Engineer: The target is a TetR family transcription regulator from Burkholderia aenigmatica, possibly one domain of it.
Target sequence: MARLDPIVEATGIPKSAIYHHFGSKAGLLAEVMALGAREFFTAMHDAHQCPPEGTPRERLSWYLQKTGEVFQHHENFMRLQFLLVLTAEAVEPEAMQTIIDIRKEGRDYMQKMIRSALSASHKHMTAALINDLAHFGLSSFDGAFISLQSGDTSKLAKHMEQLTDALIALADARPSQGTKRSSASKHPR
Starting binder: MKKDYRKEANRRARRVLDSDDPSPDELMDAMKAIVASHRIHNDGISPESVQLLIDLLSALVKILL

This is the structural model for those sequences.
């Protein structure tokens, strides 16, 4: 922080509080992104309260549609997170670690949604399968967000329906993790 | 409380975001003011203040790229 006196004069915040809280640009970036992530995941939790009764497909679709709505209300946060991931070589290690942690929290949240919707109907899902589904789901949300940035917003609800069907199909097609081979086709549902 | 540093920090941030050509230092100072104001009041940061922080950082990153 090169100069803090204009902030004190404009806001009245005591100078000692400003000087003692900030040491680097990377630390500020990391803190702002962490605050944004906390708000984003709080909004996710609130949006996912009280899922409707229904089939596992209907419940998964509901979770994914609500997730899409939260994304639309947090576009700048999502854009920043994406940009920082894509420019990782230009980002200080402290700030990059914060972004990595945010991405992991997103994957963990996707796992929670998948478990909440599908565990009763897919009782044999391994941790490895759920992890694979969560990576696929997060990657699909990444692609949907890019489409929104190009003005393709009328397709978000359809994208979430397609992702719902894809996740269920992947769960149905993949047996327990392991070295099992020569599994033929599975009966489609 | 008569002095709410949080309201002044948010007002400053909105002014900086509305300016035609904010400098990187102005953007960083506005972010620091918001964070410091919430630490002085020792409470959770509001969704409005978080949105301002994200908007300020977005503007800063656009300048640096």
């Amino acid at each position: 922080m090169a100069r803090l006196d204009p902030i004190v004069e404009a806001t009245g915040i005591p100078k000692s509080a400003i000087y003692h809280h900030f040491g680097s640009k990377a630390g500020l970036l990391a803190e702002v992104m962490a605050l944004g992530a906390r708000e984003f995941f709080t909004a996710m939790h609130d949006a996912h309260q009280c899922p409707p009764e229904g089939t596992p497909r209907e419940r998964l679709s509901w979770y994914l549609q609500k997730t899409g709505e939260v994304f639309q209300h947090h576009e700048n946060f999502m854009r920043l997170q994406f940009l920082l991931v894509l420019t990782a070589e230009a980002v200080e290690p402290e700030a990059m670690q914060t972004i990595i942690d945010i991405r992991k929290e997103g994957r963990d949240y996707m796992q929670k949604m998948i478990r909440s919707a599908l565990s009763a109907s897919h009782k044999h899902m391994t941790a490895a399968l759920i992890n694979d589904l969560a990576h696929f789901g997060l990657s699909s949300f990444d692609g949907a967000f890019i489409s929104l940035q190009s003005g393709d917003t009328s397709k978000l609800a359809k994208h979430m329906e397609q992702l719902t069907d894809a996740l269920i199909a992947l769960a149905d097609a993949r047996p327990s993790q392991g070295t099992k081979r020569s599994s033929a086709s599975k009966h489609p549902r | 409380m008569k002095k709410d540093y949080r309201k002044e920090a948010n007002r400053r941030a909105r002014r900086v975001l509305d300016s035609d050509d904010p400098s990187p230092d102005e953007l960083m100072d506005a972010m620091k003011a918001i964070v410091a104001s919430h630490r002085i009041h020792n409470d959770g940061i509001s969704p409005e203040s978080v949105q301002l922080l994200i908007d300020l950082l977005s503007a800063l990153v656009k300048i640096l790229l």
Structures and outcomes here are all computed, not measured: whether an edit strengthens, weakens or preserves binding is a prediction. First mutant: Arg12Trp/Val35Met/Leu53Phe. What happens?

Analyst: Predicted binding is greatly reduced, so the start stays the current lead. In the lead, helix 1's Arg12 only grazes the target's Thr11, while Val35 on helix 2 packs against the target's Phe22 and Leu53 on helix 3 against its Val32. The mutant has no reliably modelled pose, so its contacts can't be read. All three new side chains are bulky, which may be hard to fit, but the edits aren't separated.

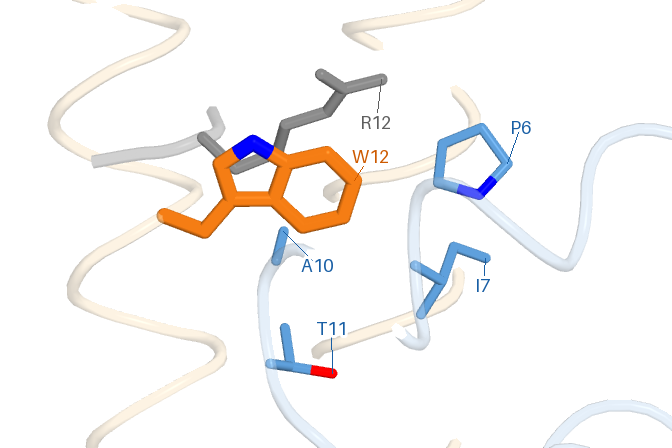
Arg12Trp near the target's Pro6, Ile7, Ala10 and Thr11, with the old side chain gray, the new one orange and the target's residues blue. Throughout, dashed lines are the polar contacts of just the one model drawn; the description keeps to bonds found in a majority of the models.

Engineer: Next, position 12 again, with a helix 3 edit: Arg12Leu/Gln51Thr.

Analyst: Predicted binding is improved, and both edits are carried forward. Leu12 now packs on the target's Ala10 and Thr11. Gln51 had only light contact with the target's His73 and Asn76, and Thr51 has none that lasts. The likely gain is a nonpolar side chain beside alanine, though the edits came as a pair.

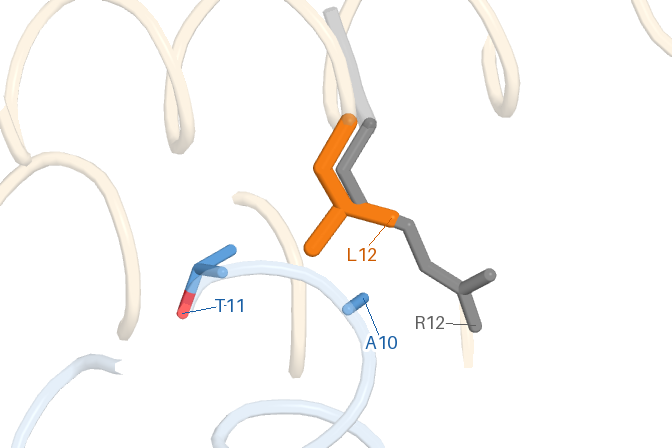
Arg12Leu beside the target's Ala10 and Thr11.

Engineer: On that lead, Ala30Met/Lys32Leu/Ser58Thr?

Analyst: Unchanged, or nearly so, in predicted binding; the lead stays. On helix 2, Lys32 packs on the target's Ile7 and Leu28, whereas Leu32 meets Ile18, Tyr19, Phe22 and Leu28. Met30 and Thr58 add only faint contacts. Meanwhile Tyr5 loses the target's Ile13 and Pro14, and Glu8 loses Thr11. Those losses may offset leucine's better match to a greasy patch.

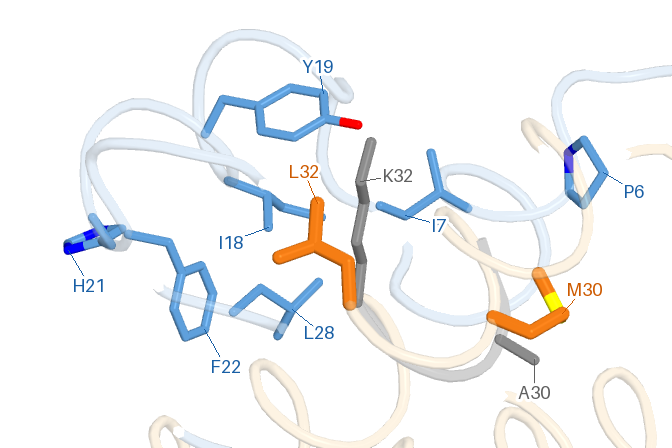
Lys32Leu and Ala30Met near the target's Pro6, Ile7, Ile18, Tyr19, His21, Phe22 and Leu28.

Engineer: Asp29Glu/Leu53Thr changes one acid for a longer one on helix 2, and a helix 3 leucine for threonine.

Analyst: Predicted binding is greatly reduced, and neither edit is kept. Glu29 still packs on the target's Ile7, as Asp29 did, but sits near the like-charged Asp5. Thr53 still touches the target's Val32. Threonine is smaller and more polar than leucine, which may weaken that nonpolar contact; the pair leaves the blame unassigned.

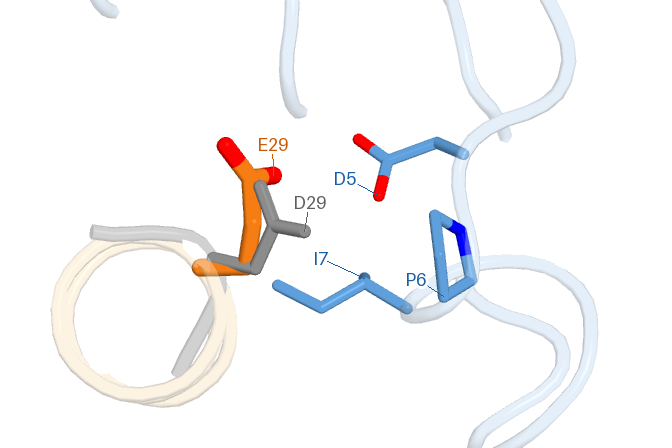
Asp29Glu near the target's Asp5, Pro6 and Ile7.

Engineer: Tyr5Gln/Lys32Leu/Leu57Gly?

Analyst: The mutant's predicted binding is about unchanged, and the lead stands. On helix 1, Tyr5 packs on the target's Gly12, Ile13 and Pro14; Gln5 keeps the first two and hydrogen-bonds to the backbone of Gly12. Leu32 again reaches Ile18, Phe22 and Leu28. On helix 3, Leu57 gives up firm packing on the target's Leu29, Val32, Met33 and Leu80, leaving glycine with light touches. Gains and losses plausibly cancel.

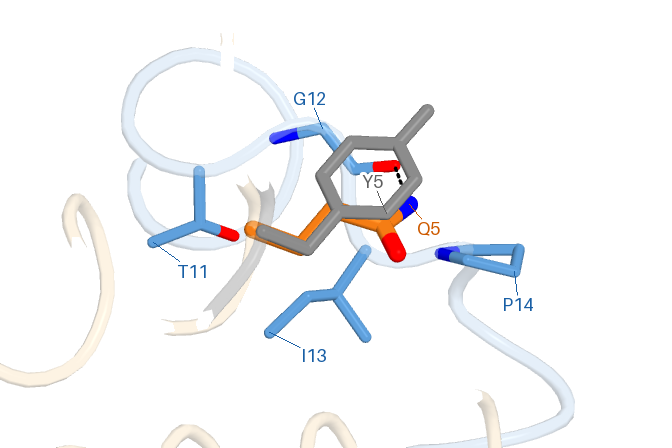
Tyr5Gln near the target's Thr11, Gly12, Ile13 and Pro14.

Engineer: Now Glu26Asp/Ile54Leu.

Analyst: No real change in predicted binding, so the lead is kept. Residue 26 touches nothing on the target in either form. On helix 3, Ile54 packs on the target's Asn76, Phe77 and Leu80; Leu54 keeps Phe77 and Leu80 and trades Asn76 for Gly36. The two side chains are alike in size and polarity, which probably explains the tolerance.

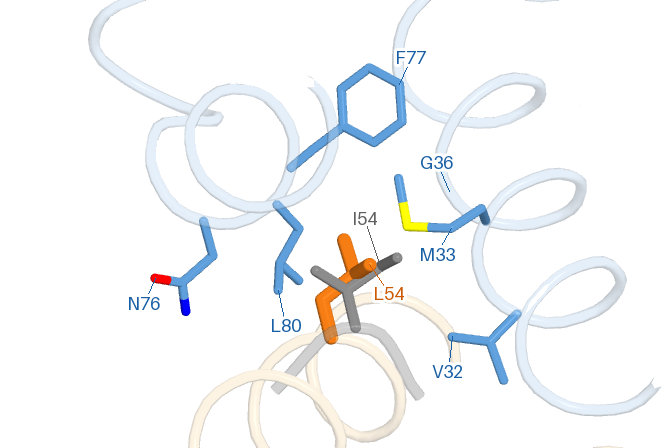
Ile54Leu near the target's Val32, Met33, Gly36, Asn76, Phe77 and Leu80.

Engineer: Val35Glu/Leu53Ile?

Analyst: Predicted binding is greatly reduced, and the lead is untouched. Val35 packs on the target's His21 and Leu53 on its Val32, but the mutant yields no dependable pose to compare. A charge replacing a nonpolar side chain at 35 is a plausible cause, though Leu53Ile can't be excluded.

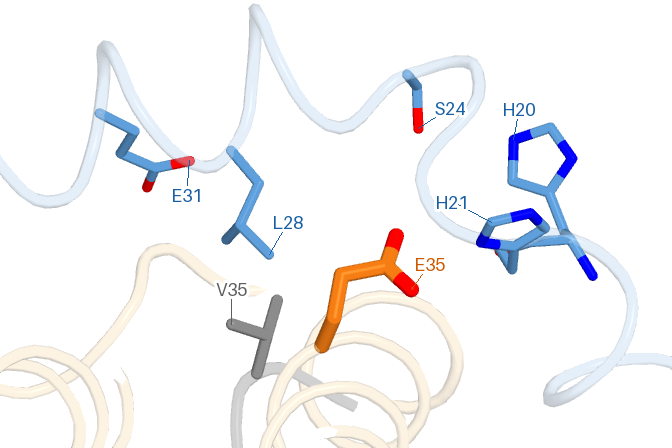
Val35Glu near the target's His20, His21, Ser24, Leu28 and Glu31.

Engineer: Three edits on helix 2: Ala33Ser/Val35Pro/Ala36Met.

Analyst: Greatly reduced predicted binding; none is carried forward. The modelled pose shifts. Ser33 and Pro35 have no steady target contact, Met36 packs on the target's Glu31 instead of Ile18, and Tyr5 loses Gly12, Ile13 and Pro14. Proline tends to disrupt a helix, so Val35Pro may be responsible, but the trio isn't split.

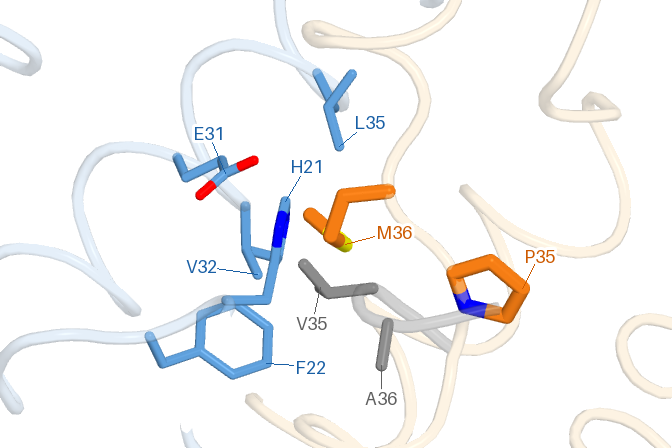
Ala36Met and Val35Pro near the target's His21, Phe22, Glu31, Val32 and Leu35, with the old binder laid onto the new pose.

Engineer: Lys32Leu/Leu57Gly/Leu64Glu?

Analyst: Predicted binding is improved, and all three edits join the lead. Leu32 packs on the target's Ile7, Ile18, Tyr19, Phe22 and Leu28. Gly57 again gives up most of its contact. Leu64, near the end of helix 3, touched nothing steadily; Glu64 forms a salt bridge with the target's Lys25, despite the nearby like charge of Glu89. Lys32Leu and Leu57Gly also appeared together with Tyr5Gln, without a gain, so Glu64's opposite charge to Lys25 may matter, as may keeping Tyr5.

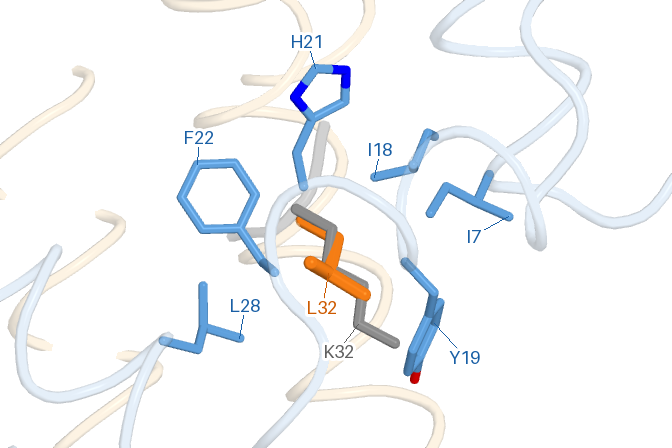
Lys32Leu near the target's Ile7, Ile18, Tyr19, His21, Phe22 and Leu28.

Engineer: With that as the lead, Asp29Phe/Val50His.

Analyst: Predicted binding is greatly reduced; the lead stays. Asp29 packs on the target's Ile7 and pairs with its Lys15. Phe29 keeps Ile7 and adds Arg3, but phenylalanine has no charge for Lys15, a likely cost. On helix 3, His50 still packs on the target's Glu39 and adds Leu35, so lost contact there doesn't explain the result.

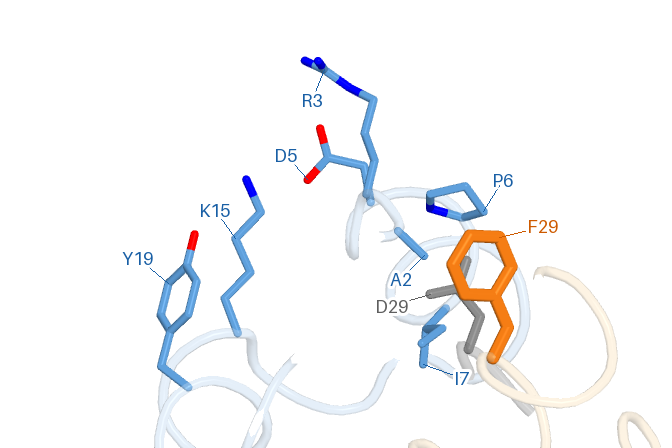
Asp29Phe near the target's Ala2, Arg3, Asp5, Pro6, Ile7, Lys15 and Tyr19.

Engineer: Glu26Asp/Gly44Glu/Pro47Ser?

Analyst: Predicted binding is roughly unchanged, and the lead is retained. Positions 26 and 44 have no steady target contact before or after. At the start of helix 3, Pro47 barely meets the target's Glu39, while Ser47 hydrogen-bonds to it. Elsewhere, Leu32 loses Ile7 and His41 loses its hydrogen bond to the backbone of Thr11, which may cancel the gain.

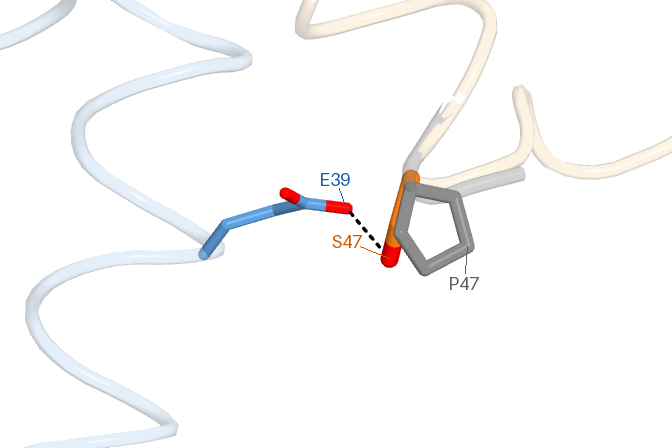
Pro47Ser beside the target's Glu39.

Engineer: Back to helix 2 with Met28Leu/Ala30Met/Ile40His.

Analyst: Greatly reduced, as predicted binding goes, so the lead holds. Met28 packs on the target's Lys25, Leu28 on its Tyr19 instead. Met30 finds no steady contact. Ile40 packs on the target's Ile13 and His21, but His40 barely reaches Ile13. Swapping a nonpolar side chain for a more polar one beside isoleucine may hurt, though the edits are not isolated.

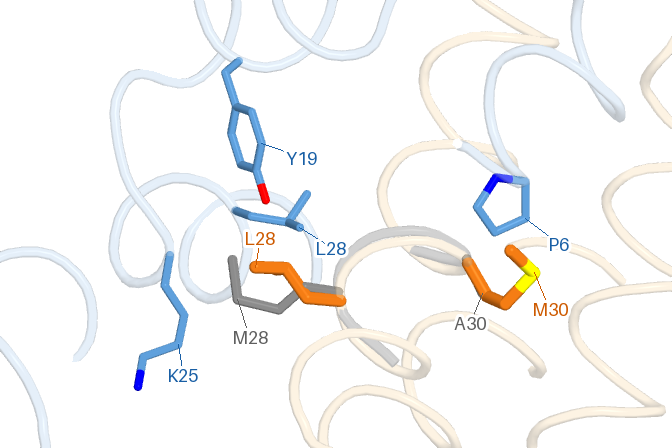
Met28Leu and Ala30Met near the target's Pro6, Tyr19, Lys25 and Leu28.

Engineer: Leu12Met/Arg39Met?

Analyst: Predicted binding is greatly reduced, and the lead remains. There, Leu12 packs on the target's Pro6 and Ala10, and Arg39 packs on Phe22 while holding a salt bridge with Glu31. The mutant has no trustworthy pose. Methionine can't supply arginine's charge, so losing that salt bridge is a likely cause, with Leu12Met's share unknown.

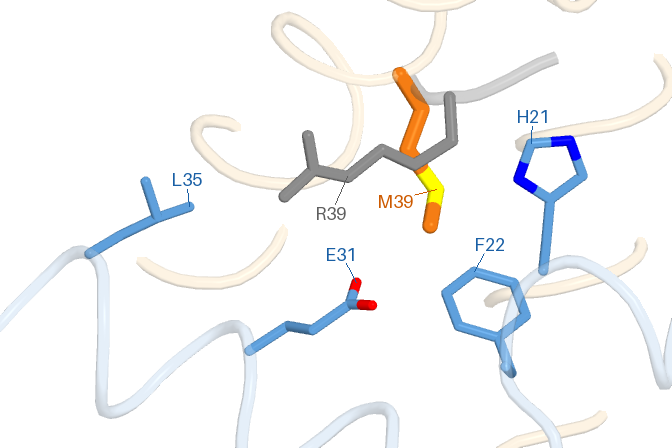
Arg39Met near the target's His21, Phe22, Glu31 and Leu35.

Engineer: Two helix 3 edits: Asp55Glu/Leu60Phe.

Analyst: The mutant's predicted binding is greatly reduced; neither edit is adopted. Asp55 hydrogen-bonds to the target's Asn76, which the longer Glu55 barely touches. Phe60 keeps Leu60's packing on Lys25 and adds Leu29. His41 also loses Thr11 and Ile13. The lost hydrogen bond may contribute, but the contacts don't settle which edit matters more.

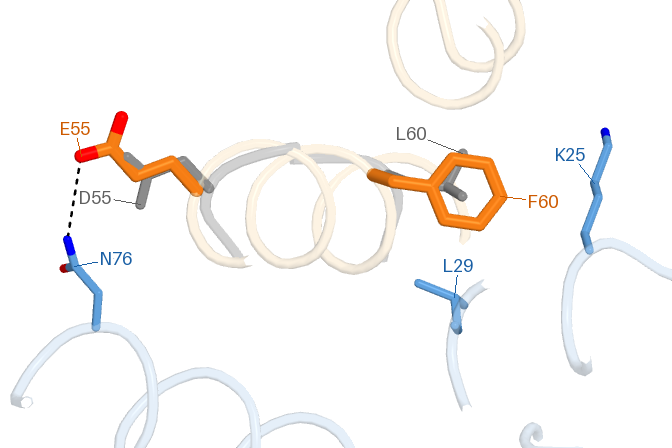
Leu60Phe and Asp55Glu near the target's Lys25, Leu29 and Asn76.

Engineer: Glu26Asp/Pro47Ser/Val50Ile?

Analyst: Predicted binding is practically unchanged, so the lead stays. Asp26 is still without target contact, and Ser47 again hydrogen-bonds to the target's Glu39. Ile50 keeps Val50's packing on Glu39 and adds Leu35. Valine and isoleucine are both nonpolar and close in size, which fits the small effect.

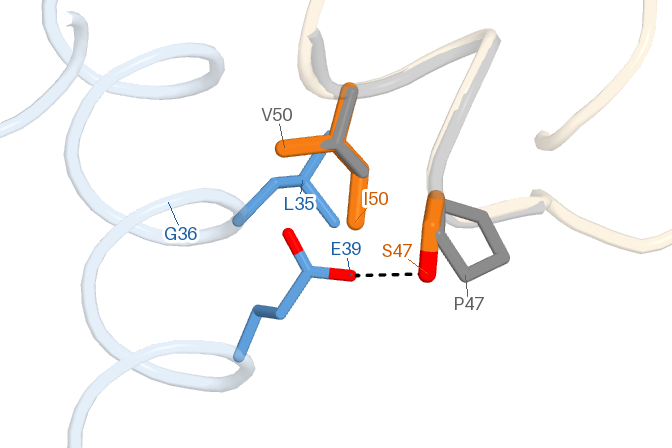
Val50Ile and Pro47Ser near the target's Leu35, Gly36 and Glu39.

Engineer: Tyr5His/Leu12Phe/Glu64Pro?

Analyst: Predicted binding is reduced, and the lead is unchanged. His5 keeps Tyr5's packing on the target's Thr11 and hydrogen-bonds to that residue's backbone. Phe12 keeps Pro6 and Ala10 and adds Ile7. Pro64, however, loses both packing and salt bridge with Lys25. That missing charge is the clearest loss, though not a proven cause.

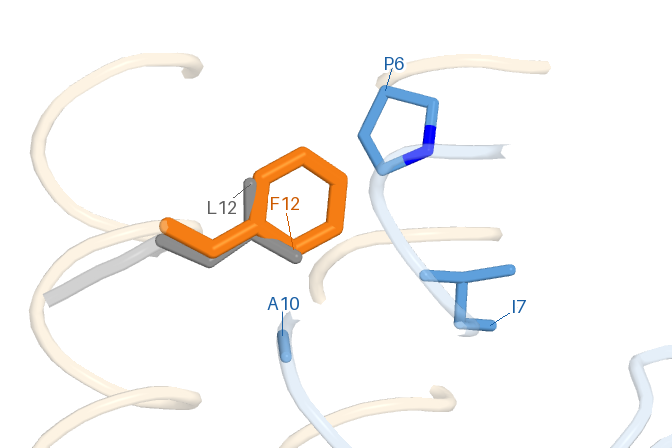
Leu12Phe near the target's Pro6, Ile7 and Ala10.

Engineer: And Ala36Trp/Glu64Leu?

Analyst: Predicted binding is greatly reduced; the lead is kept. Ala36 packs on the target's Ile18, and Trp36 spreads over Thr11, Ile13, Ile18 and His21. Yet Ile40 loses Ile13, and His41 loses Thr11 and Ile13, perhaps because tryptophan is so much larger. Leu64 also gives up the salt bridge with Lys25, so two losses overlap.

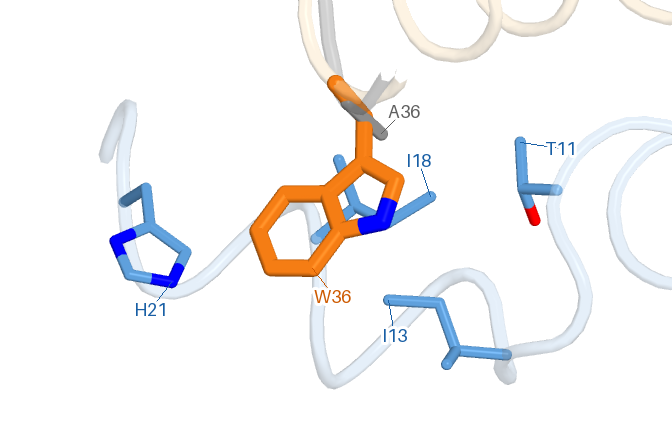
Ala36Trp near the target's Thr11, Ile13, Ile18 and His21.

Engineer: Which design is best overall, and what does this target want?

Analyst: The best is the start plus Arg12Leu/Gln51Thr/Lys32Leu/Leu57Gly/Leu64Glu, with predicted binding greatly improved over the start.
Best design: MKKDYRKEANRLARRVLDSDDPSPDELMDAMLAIVASHRIHNDGISPESVTLLIDLGSALVKIEL

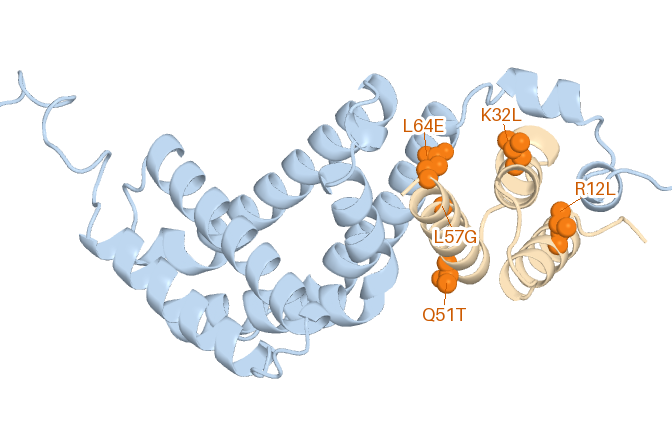
The whole final complex, with the target pale blue, the binder pale orange and side chains that differ from the start as orange spheres.

The predictions favor nonpolar side chains on the binder's helix 2 facing the target's greasy patch: Leu32 over Ile7, Ile18, Tyr19, Phe22 and Leu28, with Val35, small Ala36 and Ile40 alongside. Leu12 on helix 1 suits Pro6 and Ala10, and Leu53 on helix 3 suits Val32; every mutant replacing either leucine fares worse, always with other edits present. Charge should be matched: Asp29 to Lys15, Arg39 to Glu31, Glu64 to Lys25. Asp55 should keep its hydrogen bond to Asn76.

Best avoided are charge or proline at 35, large side chains at 36, and loss of the charges at 29, 39 and 64. Positions 26 and 47 look tolerant, as do like-for-like swaps at 50 and 54. Since nearly every lesson comes from combined edits, each is a lead to test singly.